Minibinder variants against Haemophilus ducreyi RecX

The target was the regulatory protein RecX from Haemophilus ducreyi. Its binding site was a mostly helical surface near the start of the chain, with aromatic and aliphatic side chains bordered by charged ones. All complexes described here were modeled, and the binding outcomes are predictions drawn from them, not measurements.

Target sequence: MPKYTAVNYLIYLLSKRDYSEYDLRNKLIQKQYDTDEIEHAIQQAQLNNWQNDERYCASFIRYRSQQGIGPRRLKQELRLKGIKDYLISEQLQNTEIDWFSLAELLFEKKRPLDWNIKVKQKMWRFMLSRGFYNEHFSHLMDLEEVSKEYE

Starting minibinder, 73 residues: DDDDADADRWLSPANHKGMMRALREVFRKIPKKFKAAVSRKARQYGLPILILMLRRLRDGDIVTAAQVRAFLQ

A model of the two together, with the target as the first chain:
Amino acid sequence: MPKYTAVNYLIYLLSKRDYSEYDLRNKLIQKQYDTDEIEHAIQQAQLNNWQNDERYCASFIRYRSQQGIGPRRLKQELRLKGIKDYLISEQLQNTEIDWFSLAELLFEKKRPLDWNIKVKQKMWRFMLSRGFYNEHFSHLMDLEEVSKEYE
Amino acid sequence: DDDDADADRWLSPANHKGMMRALREVFRKIPKKFKAAVSRKARQYGLPILILMLRRLRDGDIVTAAQVRAFLQ
Repeated sequence: MPKYTAVNYLIYLLSKRDYSEYDLRNKLIQKQYDTDEIEHAIQQAQLNNWQNDERYCASFIRYRSQQGIGPRRLKQELRLKGIKDYLISEQLQNTEIDWFSLAELLFEKKRPLDWNIKVKQKMWRFMLSRGFYNEHFSHLMDLEEVSKEYE
Repeated sequence: DDDDADADRWLSPANHKGMMRALREVFRKIPKKFKAAVSRKARQYGLPILILMLRRLRDGDIVTAAQVRAFLQ
């Protein structure tokens, strides 16, 4: 039997950071609370606005984008958190984040010393792996190629 | 598990004395109009509910006395 009620443990978890409903439920399952106690705790948390997937999604987007993660990868990560696609799309559309500016910042941070077809392909794959779309960074590739022609 | 030990520190009634300084500092930050309702819930759920409520107030997710009462219900 757990030492604390599911509600008490849930409040403790939320005091440390936000959780999606899916992750919060899984934490309570991992602690071996029974199904009825878990659902009661989740229902109370949502009724009292202790937990909210919309709020979680907005915070997640801000946090991960500051780590250089683009919108395509954010969608993937948020799906794994159990956030529904309509909410992910709404939150990405409503964000004030400038994906073009973030792509440029990431490109500058990883700017290569040399420029050739292999380096260009590597940078292209890197930017895609961080979750940016081609439109966010393709102009940076073109500018770098022109710049290196004068060196 | 470090998470289990931390949960014991924050949730155990036996550790309330060790948490009293932190509890008083957090409670001082609560607007006067909410202190009575918050005091009852602090006794029930401990320091974590106060920290959560202050974060929601800071972020603008709750702003009215009715919202605070609903938050603590």

Binder helix 1 lay against target Y4, Y9 and Y12 and formed salt bridges with nearby lysines. Helices 3 to 5 covered the area around target I11, L14, S15 and W50. Each mutant was built on, and compared with, the best design up to that point, called the baseline.

The first mutation was R56→L, in helix 4, and its predicted effect was a much tighter hold on the target. The arginine had formed a salt bridge with target D18 and a hydrogen bond to the target W50 backbone, but it also sat close to the positive charge of target R55. Leucine kept only the packing against that residue, so relief of repulsion probably outweighed the lost polar contacts. This mutant became the baseline.

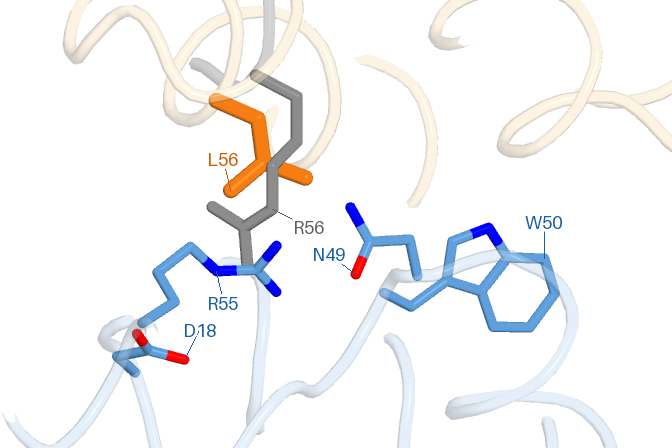
R56→L beside target D18, W50 and R55, with the old side chain gray, the new one orange and target residues blue. Dashes in these pictures mark polar contacts in a single prediction; the text goes by what most predictions agree on, which may be fewer bonds.

Bearing D8→R and L52→H, the binder was predicted to bind far less strongly. In helix 1, D8 had paired with target K3 and hydrogen-bonded to target Y4, while L52 in helix 4 had rested on target L14, S15 and W50. The mutant could not be placed reliably, so charge repulsion and a polar ring in a greasy patch were only plausible causes.

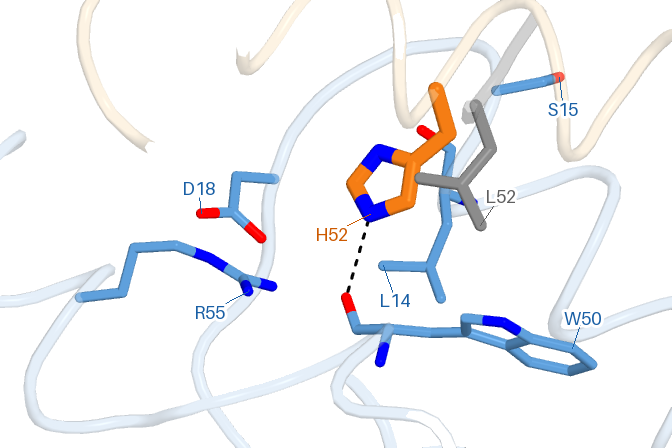
L52→H near target L14, S15 and W50.

I49→M, in helix 4, was flagged for a possible large loss of predicted affinity. Methionine touched target I11 and W50 just as isoleucine had, although binder Y45 lost its contact with W50. The flexible chain may have supported this patch less well, but the contacts did not clearly explain so large a drop.

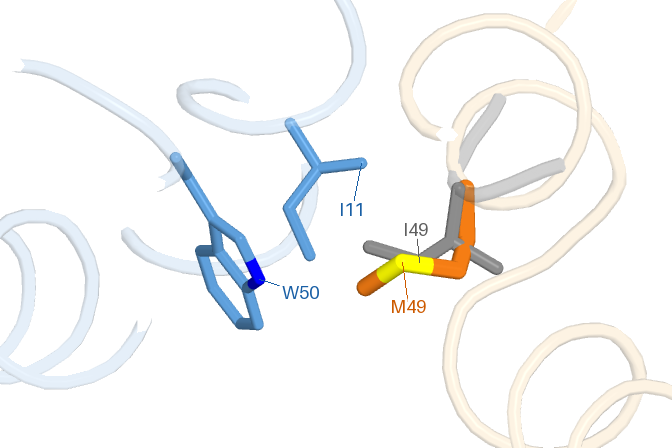
I49→M with target I11 and W50.

The model suggested that I49→V with Q73→V left affinity far lower than before. I49 had lain against target I11 and W50, whereas the terminal Q73 had only grazed target L47 and N48. No dependable bound arrangement emerged. Valine may have been too small at position 49, but neither mutation was tested alone.

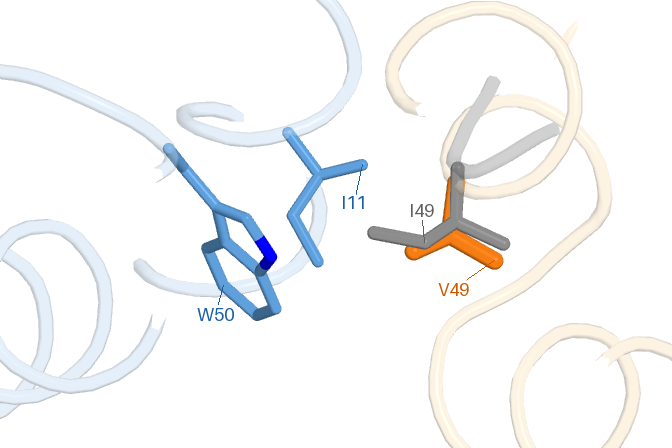
I49→V with target I11 and W50.

With I49→F and A70→Q in place, the binder's affinity was expected to rise slightly. Phenylalanine kept the contacts with target I11 and W50, offering them a broad, rigid ring. In helix 5, a hydrogen bond from the A70 backbone to target N48 gave way to a glutamine that bonded to the target L47 backbone and leaned on N48. Binder R55 also gained a salt bridge to target D18. Either mutation could have been responsible, and both entered the baseline.

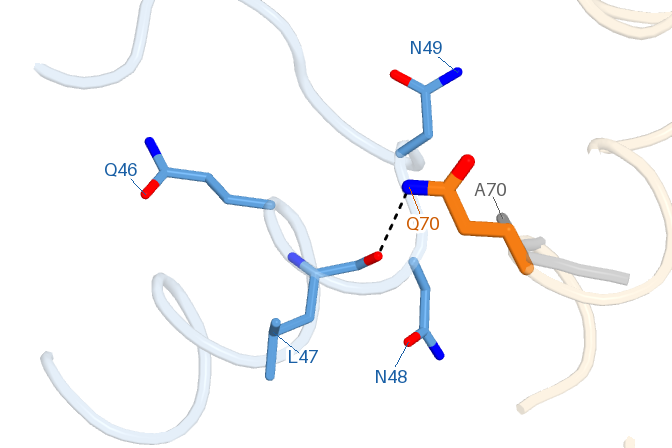
A70→Q beside target L47, N48 and N49.

The modeled grip of the mutant carrying D3→I and D8→M neither tightened nor loosened. In helix 1, isoleucine settled against target Y9, which D3 had hardly reached. Methionine packed against target Y4, giving up the hydrogen bond to it and the salt bridge to target K3. New nonpolar contact may have balanced the polar losses, and the baseline stayed unchanged.

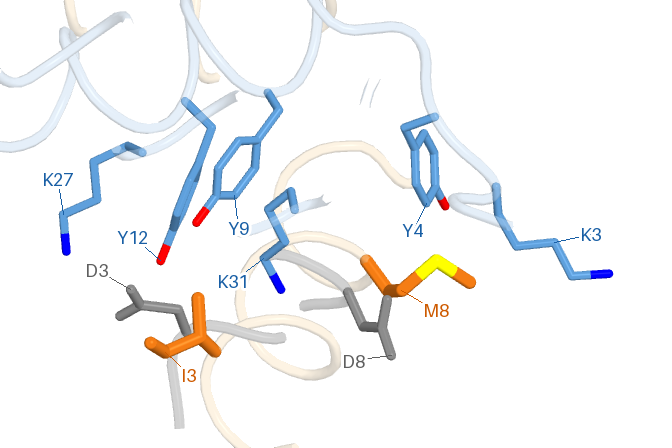
D3→I and D8→M near target K3, Y4 and Y9.

The next mutation was binder R55→Q, in helix 4, and its computed effect was a much looser hold. Arginine had hydrogen-bonded to the target L14 backbone, lain along target R17 and paired with target D18. Glutamine made only a hydrogen bond to the target S15 backbone, probably lacking both the reach and the charge for this spot.

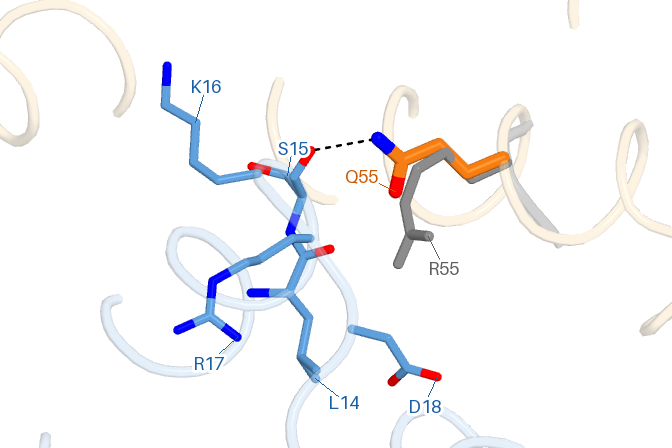
Binder R55→Q with target L14, S15, R17 and D18.

Bearing D6→E in helix 1, the binder was predicted to bind with about the same strength. Glutamate kept the salt bridge to target K16 and packed against both K16 and target Y12, though the hydrogen bond to Y12 disappeared. Either acid seemed to suit the position, and D6 was retained.

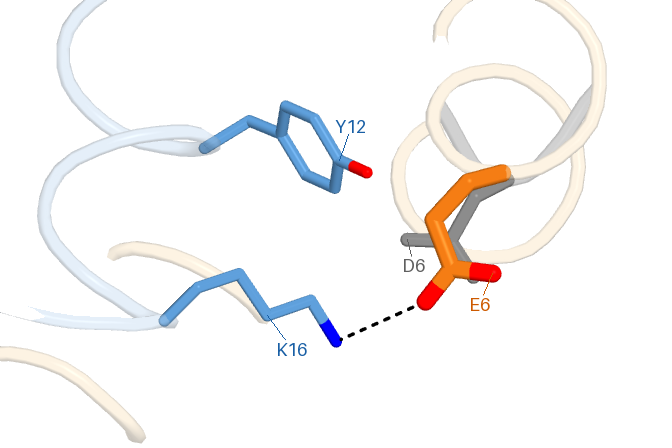
D6→E with target Y12 and K16.

I51→Y with L56→E, both in helix 4, drew a flag for a possible large fall in computed affinity. I51 had packed against target S15 and L56 against target R55, but their replacements scarcely met those partners. Glutamate formed no salt bridge despite the nearby arginine, and binder F49 lost contact with target I11. Poorer packing was a likely cause, though it could not be assigned to one mutation.

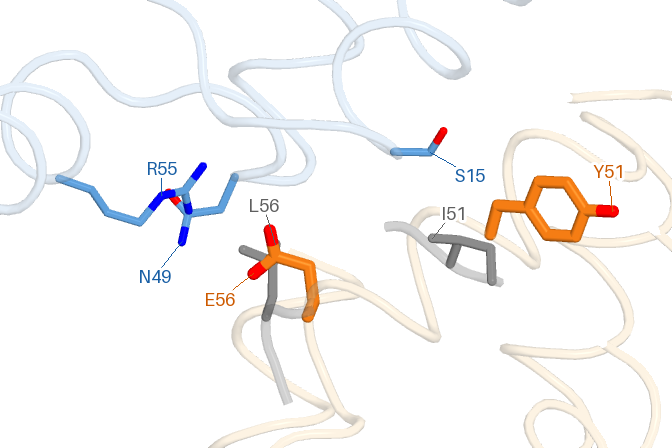
I51→Y and L56→E near target S15, N49 and R55.

Modeling suggested that binder R55→Y left affinity far below the baseline's. Tyrosine rested on target S15 but replaced neither the salt bridge to target D18 nor the hydrogen bond to the target L14 backbone. Aromatic bulk was apparently a poor substitute for a long cation.

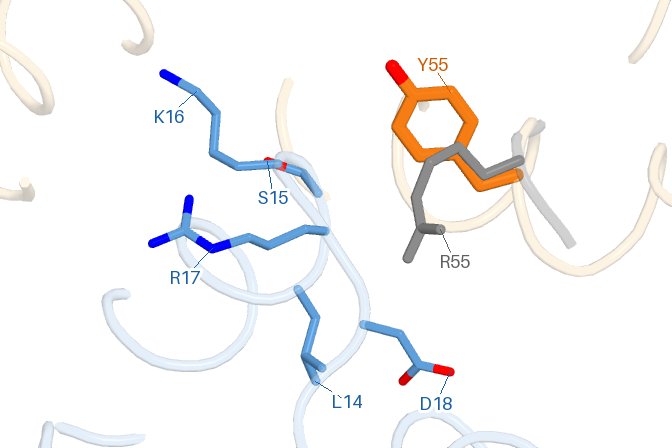
Binder R55→Y with target L14, S15, R17 and D18.

With D4→I and L52→V, the binder's affinity was expected to fall. Isoleucine in helix 1 gave up the salt bridge to target K31 and only brushed that lysine. The shorter valine still met target L14 and S15 but no longer reached W50, and binder R55 lost its pairing with target D18. Either mutation could have contributed.

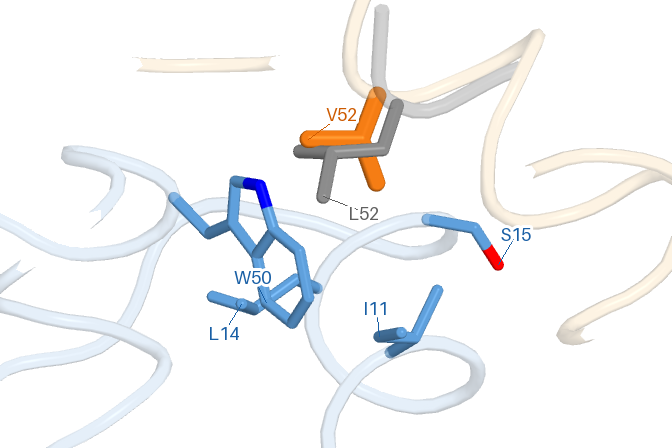
L52→V among target I11, L14, S15 and W50.

The predicted grip of the binder R55→H mutant loosened, though less severely than with glutamine or tyrosine. Histidine packed against target S15 and hydrogen-bonded to its backbone, in place of arginine's contacts with target L14, R17 and D18. Being short and mostly uncharged, it presumably could not sustain the salt bridge.

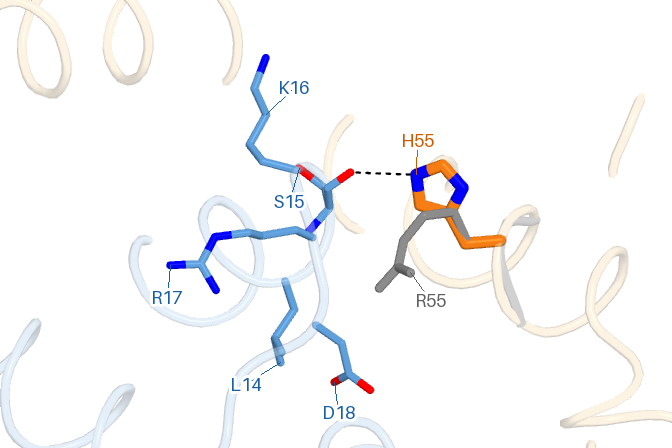
Binder R55→H with target L14, S15, R17 and D18.

Another mutant combined binder R55→W and L56→Q, and the predicted effect was a far looser hold. The mutations removed the arginine that paired with target D18 and the leucine that lay against target R55. The modeled placement was too uncertain to reveal new contacts, but the result agreed with the other replacements of binder R55.

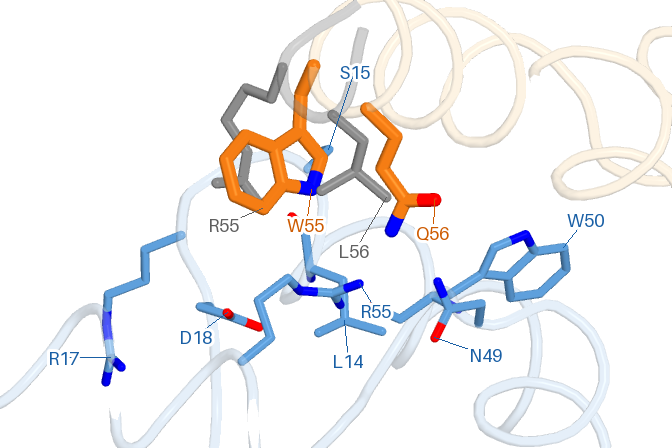
Binder R55→W and L56→Q near target D18, W50 and R55.

Bearing A7→L in helix 1, the binder was predicted to bind slightly more strongly. Alanine had touched target Y9 and Y12, whereas leucine spanned target Y4 and Y12, and binder D3 gained hydrogen bonds to target Y9 and Y12. The larger side chain probably filled the space among the tyrosines better, and it was kept.

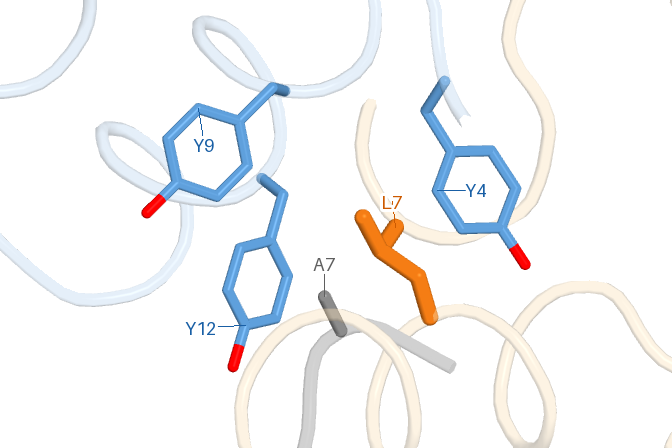
A7→L among target Y4, Y9 and Y12.

The best design overall carried A7→L, I49→F, R56→L and A70→Q. It ranked far above the start in predicted binding, and its interface was modeled with confidence.

Final sequence: DDDDADLDRWLSPANHKGMMRALREVFRKIPKKFKAAVSRKARQYGLPFLILMLRLLRDGDIVTAAQVRQFLQ

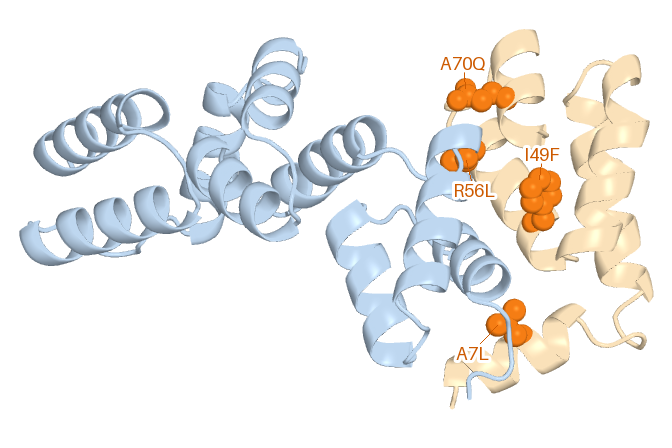
The final complex, with the target pale blue, the binder pale orange and side chains that differ from the start as orange spheres.

The predictions favored a nonpolar face on binder helix 4 with one well-placed positive charge. That charge was arginine at position 55, reaching target D18, and every replacement tried fared worse. Beside it, position 56 did much better as leucine than as an arginine facing target R55. The patch around target I11, L14 and W50 suited isoleucine or phenylalanine at binder position 49, but not methionine. L52 and I51 also appeared worth keeping, and valine at 49 worth avoiding, although that evidence came only from double mutants.

In helix 1, the predictions modestly favored leucine at position 7 against the target tyrosines and accepted either acid at position 6 opposite target K16. Glutamine at position 70 in helix 5 was at least compatible with the site. Binder W10, Y45, P48 and F71 also lined the interface but were never varied. The main changes to avoid were those that broke the salt bridge to target D18, put a positive charge against target R55, or thinned the packing around target W50.